Mutating a nanobody against ribosomal protein bL17

The target was the bacterial large ribosomal subunit protein bL17: MRHQKSGRKFSRVKKVRVALVRSLARSLIIKERITTTESKAKEIRPYVEKLVTKAKIDTLNNRRLVIENFGQDKTVLVKLFGELGPRFQTRPGGYLRIAKLGRRVSDGSPMAIIEFV

The starting binder was a nanobody of 119 residues: QVQLQESGGGLVQPGGSLRLSCAASGFTFSDYNMYWVRQAPEKGLEWVSTISFIEGITYYKDSVKGRFTVSRDNAKNTLYLQMNSLKPEDAAQYYCATGGWGDSQSIYRGQGTQVTVSS

Modelled complex:
Amino acid sequence: MRHQKSGRKFSRVKKVRVALVRSLARSLIIKERITTTESKAKEIRPYVEKLVTKAKIDTLNNRRLVIENFGQDKTVLVKLFGELGPRFQTRPGGYLRIAKLGRRVSDGSPMAIIEFV
Amino acid sequence: QVQLQESGGGLVQPGGSLRLSCAASGFTFSDYNMYWVRQAPEKGLEWVSTISFIEGITYYKDSVKGRFTVSRDNAKNTLYLQMNSLKPEDAAQYYCATGGWGDSQSIYRGQGTQVTVSS
Repeated sequence: MRHQKSGRKFSRVKKVRVALVRSLARSLIIKERITTTESKAKEIRPYVEKLVTKAKIDTLNNRRLVIENFGQDKTVLVKLFGELGPRFQTRPGGYLRIAKLGRRVSDGSPMAIIEFV
Repeated sequence: QVQLQESGGGLVQPGGSLRLSCAASGFTFSDYNMYWVRQAPEKGLEWVSTISFIEGITYYKDSVKGRFTVSRDNAKNTLYLQMNSLKPEDAAQYYCATGGWGDSQSIYRGQGTQVTVSS
């Protein structure tokens, strides 16, 4: 009967949310397909699409911008500039799609798959 | 000045093999991802393969996976593309590139080398 009730300060909730968004985005970039709540899928889609757009041009400046988002995570950097950027070079946007799933039994949250097209 | 010089193209029969080379100068080769792209007549540039400067990780367009192998020799500032089991649809002008790969992007690429696959 662990409960979802937790009292959290505004700043701590915000820091946890930012870390979660970045962790989901990393997983999406590396695995190209993840399952999460619909609201989180919609939140991370524009974030990841902006990163792919940056990765179309492999410059030190664009590498620095990606590093600012993920630190020196080599796996993300290599995937973005090595595959995703080149793969979507001729597409002006819309690299990701969201497919709705049913609700999760535990809490009724609407779930979705987000994946690269 | 960044300079890239492709070589090793030629005429082969279907199922044949070619090895392309790209000699690079004017930049720190080992710090950059290198790309192979190609252009068939009346078509736009098509990404073929990437080799990362980080640990030499490689990526391939699906249609060439298992047939093409990209490699690099940082001591010689040279990029390679081993092309096996060549098909008529692989016929194109092949370019190596760095910085990006599309025509409308800021990229550096050579003049290319022609690969022709006869029927």

The site comprised target residues K56 to R63 and K74 to T90, both a mixture of helix and loop. The nanobody's CDR2 loop lay against target V78 and G82, CDR1 reached target D58, R63 and F81, and CDR3 met target D58, P86 and Q89. Numbering runs sequentially along each chain and follows no antibody scheme. All structures and binding effects here were computed and would need confirmation by experiment. Each candidate was made from the best design so far, called the reference, and compared with it.

The first candidate, S52Y, replaced a CDR2 serine that only grazed target V78. Following this mutation, the binder was predicted to bind far less tightly, and no reliable complex emerged. The aromatic ring probably needed more room than the target helix allowed.

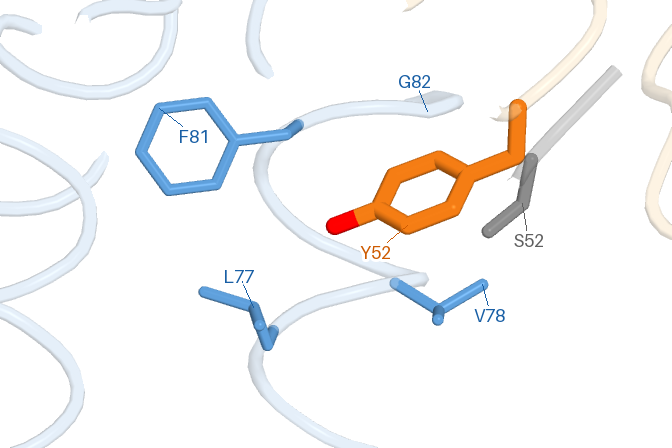
S52Y is shown with the old side chain gray, the new one orange, and target L77, V78, F81 and G82 blue. Throughout, dashed lines are the polar contacts of just the one model drawn; the text counts only contacts that most of the models share.

Y59H changed a CDR2 tyrosine that rested on target V78, K79, G82 and E83. This variant was expected to bind more tightly than the reference, and it was carried forward. Histidine kept only the contacts with target G82 and E83, so added contact could not explain the gain. The tyrosine's size or its hydroxyl may have been a burden.

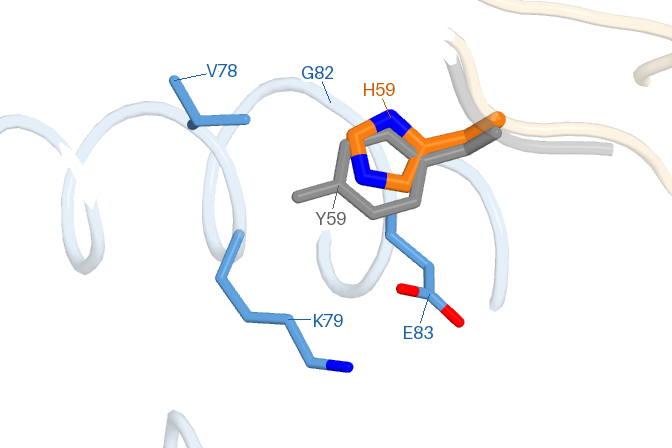
Y59H is shown with target V78, K79, G82 and E83.

G99K put lysine in place of a CDR3 glycine whose backbone was hydrogen bonded to that of target D58. Predicted binding deteriorated sharply, with no dependable placement of the binder. Glycine lets two backbones approach closely, and a long side chain probably obstructed that approach.

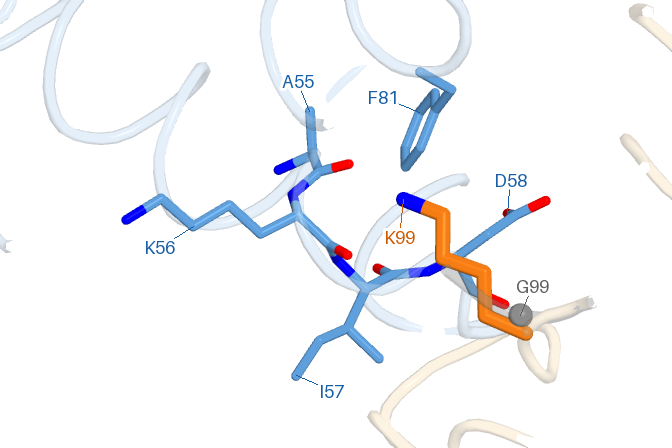
G99K is laid onto the earlier pose, beside target A55 to D58 and F81.

I54N altered a CDR2 isoleucine in contact with target K74, L77 and V78. The mutation greatly weakened predicted affinity and left the binding geometry uncertain. Asparagine is similar in size, but its amide was probably a poor partner for leucine, valine and the hydrocarbon stem of lysine.

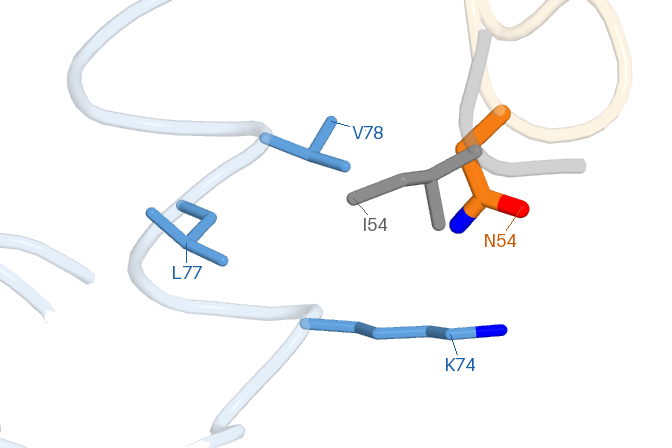
I54N is shown with target K74, L77 and V78.

W101H replaced a CDR3 tryptophan that lay across target P86, Q89 and T90 and formed a hydrogen bond to the P86 backbone. All told, the variant was modelled as binding far more weakly, without a settled pose. Histidine can also donate a hydrogen bond, but it probably lacked the reach and broad face of the indole ring.

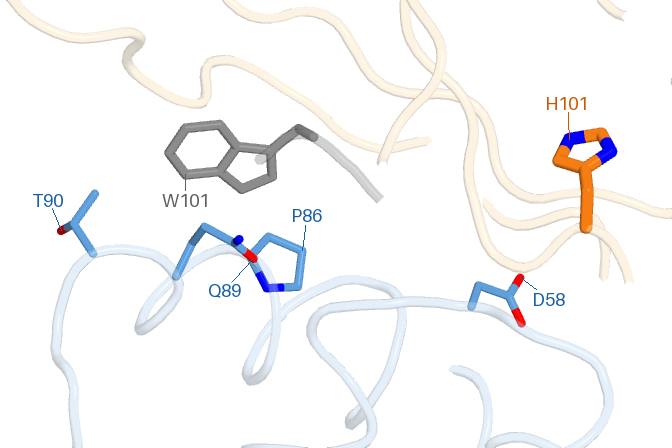
W101H is laid onto the earlier pose, beside target D58, P86, Q89 and T90.

I57D changed the binder's CDR2 isoleucine that leaned on target V78. Under this mutation, the interface was predicted to become much weaker, and the binder could not be placed reliably. A carboxylate pressed against valine would lose water without gaining a polar partner, which was the likely cost.

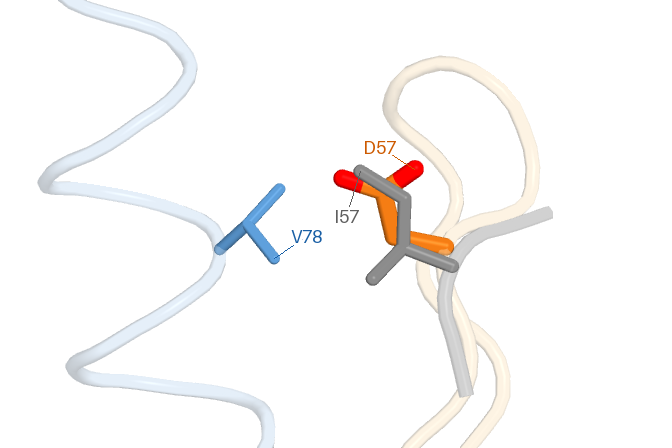
The binder's I57D is shown with target V78.

G102N added a side chain to a CDR3 glycine that lightly touched target Q89. Following the change, the binder was expected to bind less tightly. Asparagine did settle against Q89, but the pose shifted, and the backbone hydrogen bonds from binder D31 to target R63 and from binder G99 to target D58 disappeared. The local gain apparently did not repay these losses.

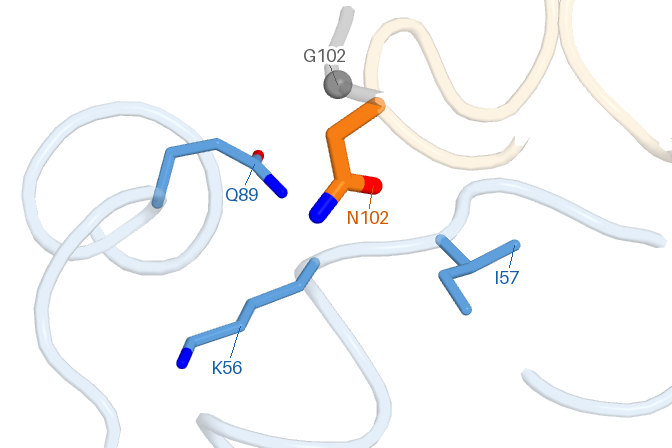
G102N is shown with target K56, I57 and Q89.

G102Y placed tyrosine at the same glycine beside target Q89. This variant was predicted to bind far less tightly than the reference and gave no trustworthy complex. Together, the two substitutions suggested that the loop needed glycine's small size or backbone freedom.

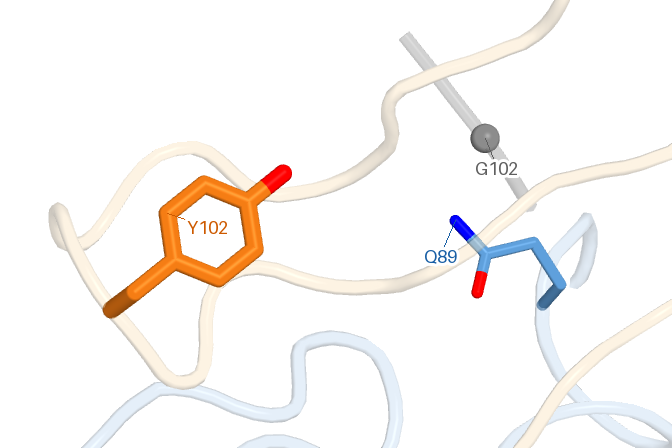
G102Y is laid onto the earlier pose, beside target Q89.

Q105E introduced a negative charge at a CDR3 glutamine with no consistent target contact. Computed binding fell steeply against the reference, and no clear pose was found. The contacts did not explain this result, although an effect on loop shape was possible.

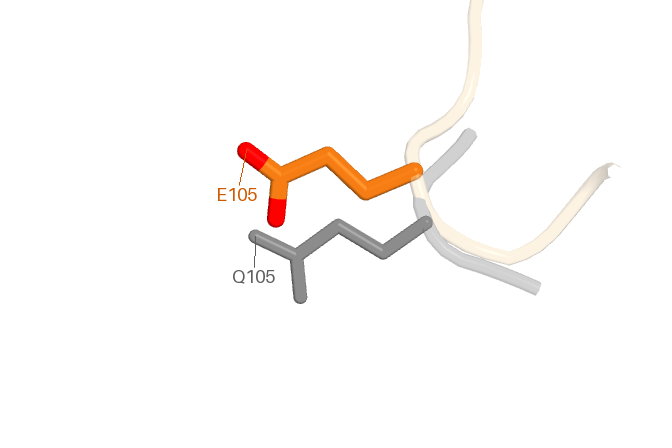
Q105E is shown with no target residue near enough to draw.

S52N returned to the CDR2 serine, which in this reference rested against target V78. The mutation severely reduced predicted affinity. Asparagine still touched V78, so lost contact there was not the cause. Its greater bulk may have fitted poorly beside the helix.

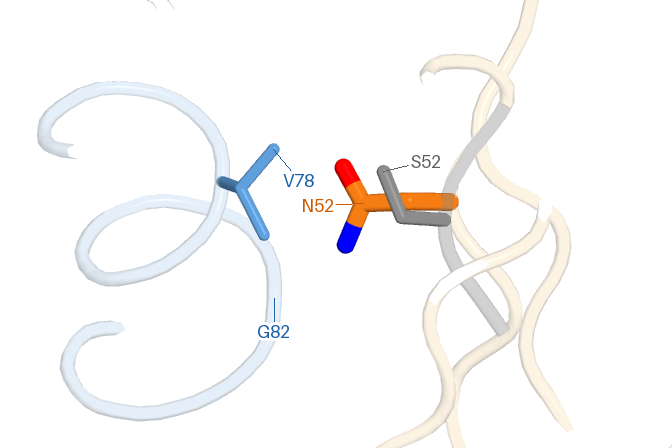
S52N is shown with target V78 and G82.

S52F exchanged the same serine on target V78 for phenylalanine. Overall, the variant was expected to bind much more weakly, and its placement was unresolved. Polar and nonpolar replacements had now fared alike, which pointed to size as the difficulty.

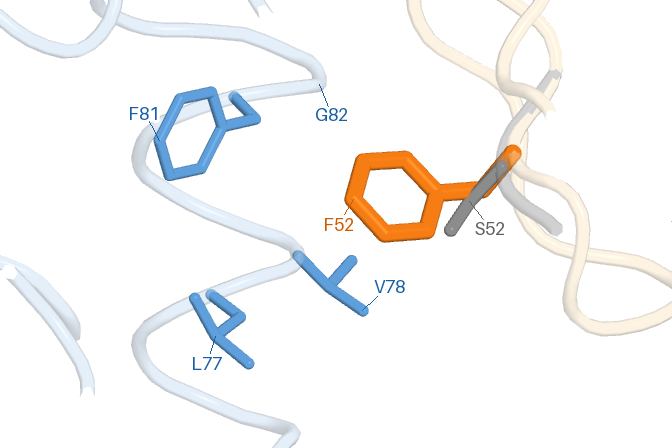
S52F is shown with target L77, V78, F81 and G82.

T50S removed a methyl group from a CDR2 threonine that sat against target G82 and hydrogen bonded to its backbone. Under T50S, the modelled interface became far weaker, with no convincing arrangement of the partners. Serine retains a hydroxyl, so the methyl group may have filled space or held that hydroxyl in position.

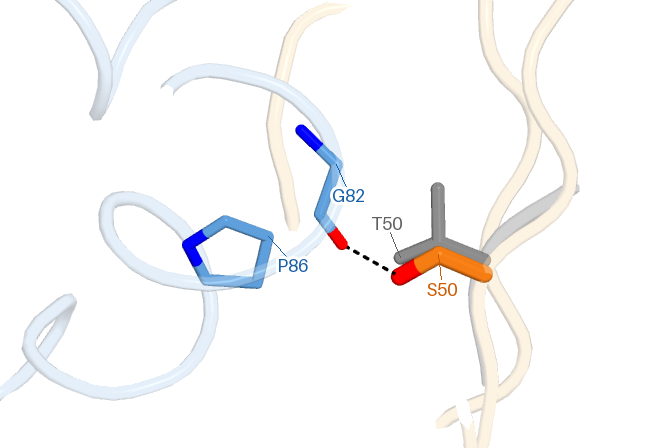
T50S is shown with target G82 and P86.

Y35L replaced a CDR1 tyrosine that touched target P86 and hydrogen bonded to the backbone of target F81. Following this mutation, the binder was predicted to bind more tightly, and Y35L+Y59H became the reference. Leucine itself only brushed target Q89, but binder Y32 gained contact with target T59, and binder N33 gained packing and a backbone hydrogen bond with target D58. The shorter side chain may have let CDR1 settle closer to that target loop.

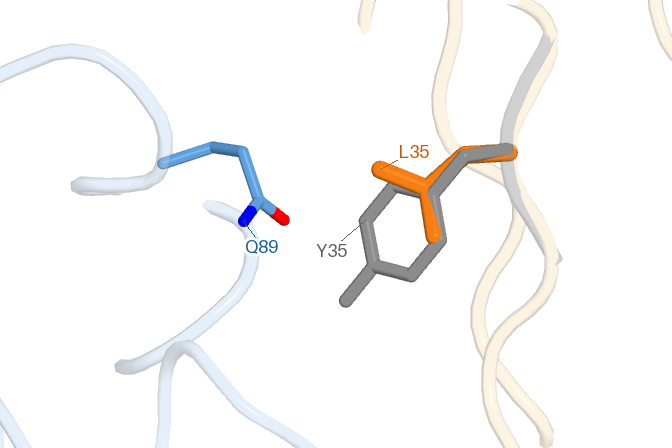
Y35L is shown near target Q89, with the old binder laid onto the new pose.

G99K was then made in the new reference, where the glycine still bonded to the backbone of target D58. The variant was expected to bind far less tightly and again had no reliable pose. The change in CDR1 had apparently opened no room for lysine.

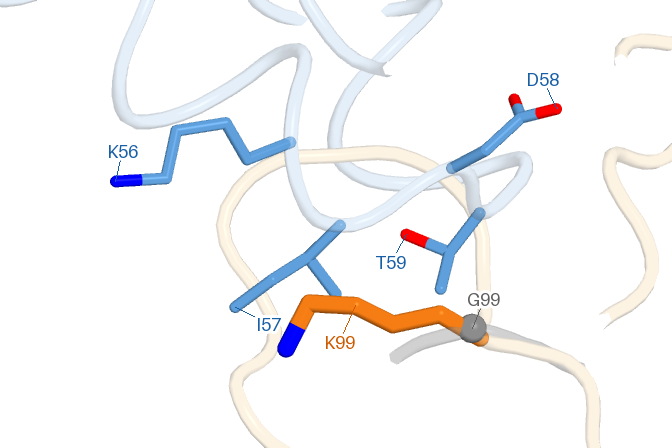
G99K is laid onto the earlier pose, beside target K56, I57, D58 and T59.

H59Y restored the original tyrosine in place of the binder's histidine, which now lay on target P86 and R87. Predicted binding deteriorated greatly. The pose shifted, returning the tyrosine to target V78, K79, G82 and E83. Binder L35 and W47 gained contact with target P86, and binder T50 regained its bond to target G82, while binder Y32 left target D58, T59 and R63. That loss, or an awkwardly placed tyrosine hydroxyl, might have outweighed the gains.

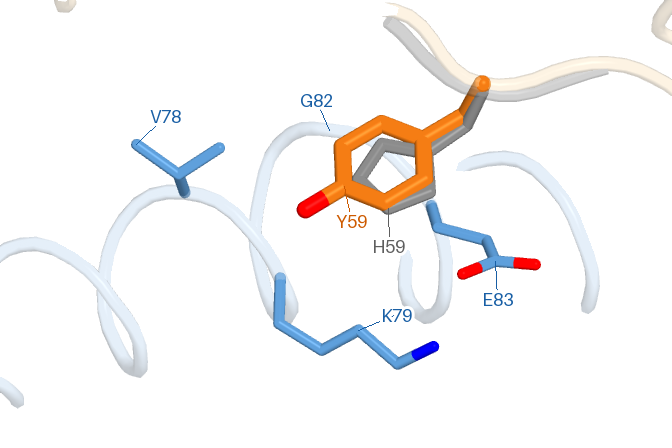
H59Y is shown with target V78, K79, G82 and E83, with the old binder laid onto the new pose.

G99A added a methyl group to the CDR3 glycine paired with target D58. It strongly weakened computed affinity, and the complex was left undefined. Because alanine fared like lysine, the position probably required glycine itself, whether for close approach or for its backbone angles.

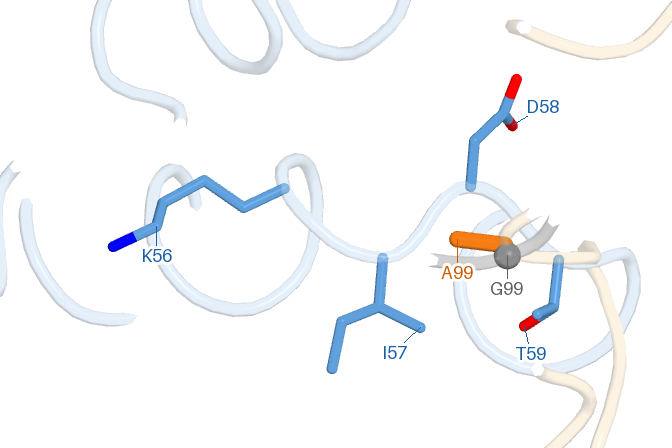
G99A is laid onto the earlier pose, beside target K56, I57, D58 and T59.

H59F put phenylalanine in place of the CDR2 histidine on target P86 and R87. All told, this variant was predicted to bind more strongly, and it became the reference. The pose shifted, and the ring covered target V78, K79, G82 and E83. Binder L35 met target P86, framework residue W47 met target P86 and R87, and binder Y32 lost its contacts with target D58, T59 and R63. Tyrosine had touched the same residues and caused the same losses, so its hydroxyl, perhaps costly to bury, was the likeliest reason for the opposite outcomes.

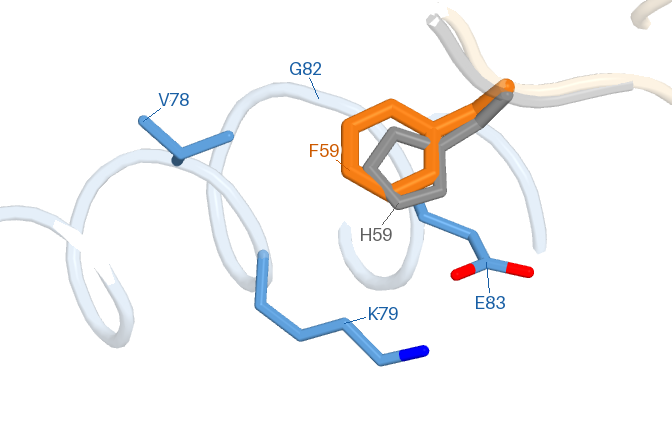
H59F is shown with target V78, K79, G82 and E83, with the old binder laid onto the new pose.

S52M introduced a flexible side chain at the CDR2 serine, which once more only skimmed target V78. Under this mutation, the interface was predicted to become much weaker. Methionine contacted target V78 and G82, and binder N33 gained a hydrogen bond to target D58. However, binder I54 left target V78, and binder D31 lost its backbone bond to target R63. The added bulk probably displaced useful contacts.

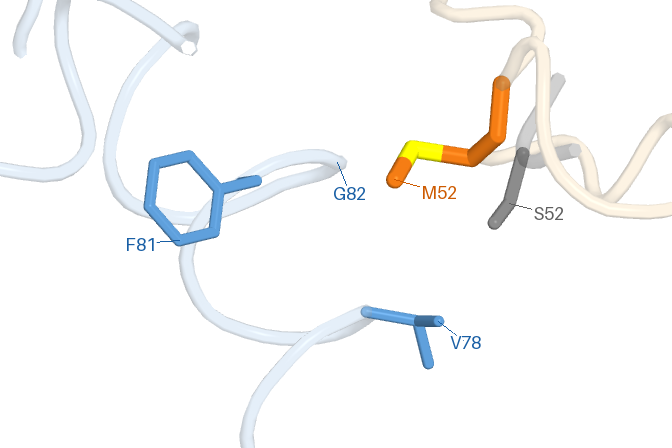
S52M is shown with target V78, F81 and G82.

S52I placed a branched side chain at that serine near target V78. Following the change, the binder was expected to bind far less tightly. Isoleucine pressed on V78, and binder N33 again bonded to target D58, but binder I54 lost target K74 and V78, and binder D31 lost its bond to target R63. Every replacement tried here was larger than serine, consistent with a cramped position.

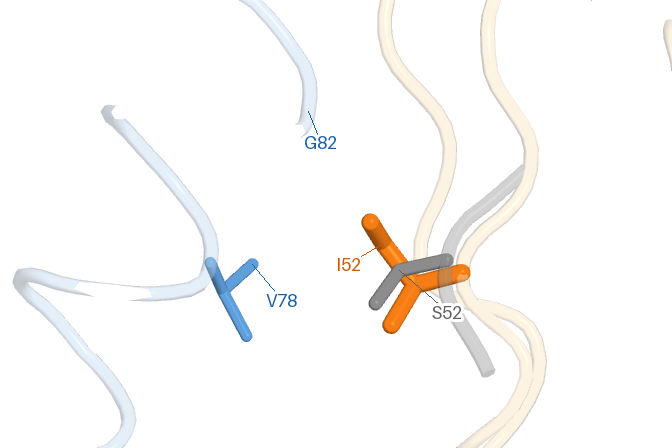
S52I is shown with target V78 and G82.

The best design overall was Y35L+Y59F relative to the start. It had a confidently modelled interface and was predicted to bind far better than the starting nanobody. Its sequence was: QVQLQESGGGLVQPGGSLRLSCAASGFTFSDYNMLWVRQAPEKGLEWVSTISFIEGITFYKDSVKGRFTVSRDNAKNTLYLQMNSLKPEDAAQYYCATGGWGDSQSIYRGQGTQVTVSS

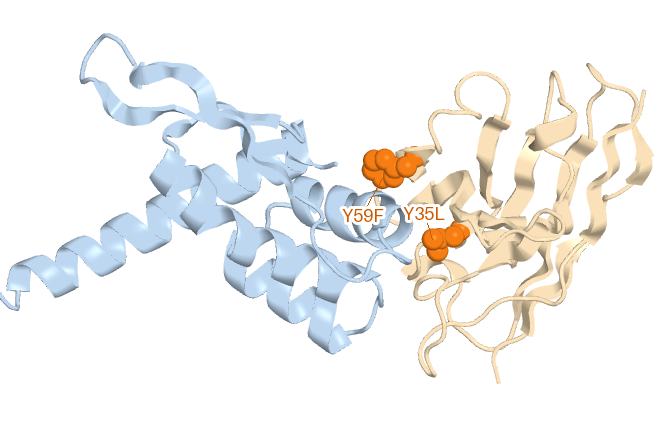
The final complex is shown with the target pale blue, the binder pale orange, and the side chains changed by Y35L+Y59F as orange spheres.

The predictions favored a binder that covered the target helix around V78 and G82 with nonpolar side chains: isoleucine at binder positions 54 and 57, and phenylalanine in preference to histidine or tyrosine at 59. They also favored threonine at binder position 50, bonded to the backbone of target G82. Around target P86, they preferred leucine to tyrosine at binder position 35, alongside framework W47, and tryptophan at 101 for both packing and a hydrogen bond. On the other side of the site, binder G99 and D31 supplied backbone bonds to target D58 and R63, and binder F53 rested on R63, although D31, W47 and F53 were never varied.

The predictions disfavored enlarging binder S52, G99 or G102, trimming T50 or W101, placing polar groups at I54 or I57, and making Q105 acidic. A new contact at the mutated residue was no assurance of better predicted binding, since it often came at the expense of contacts elsewhere.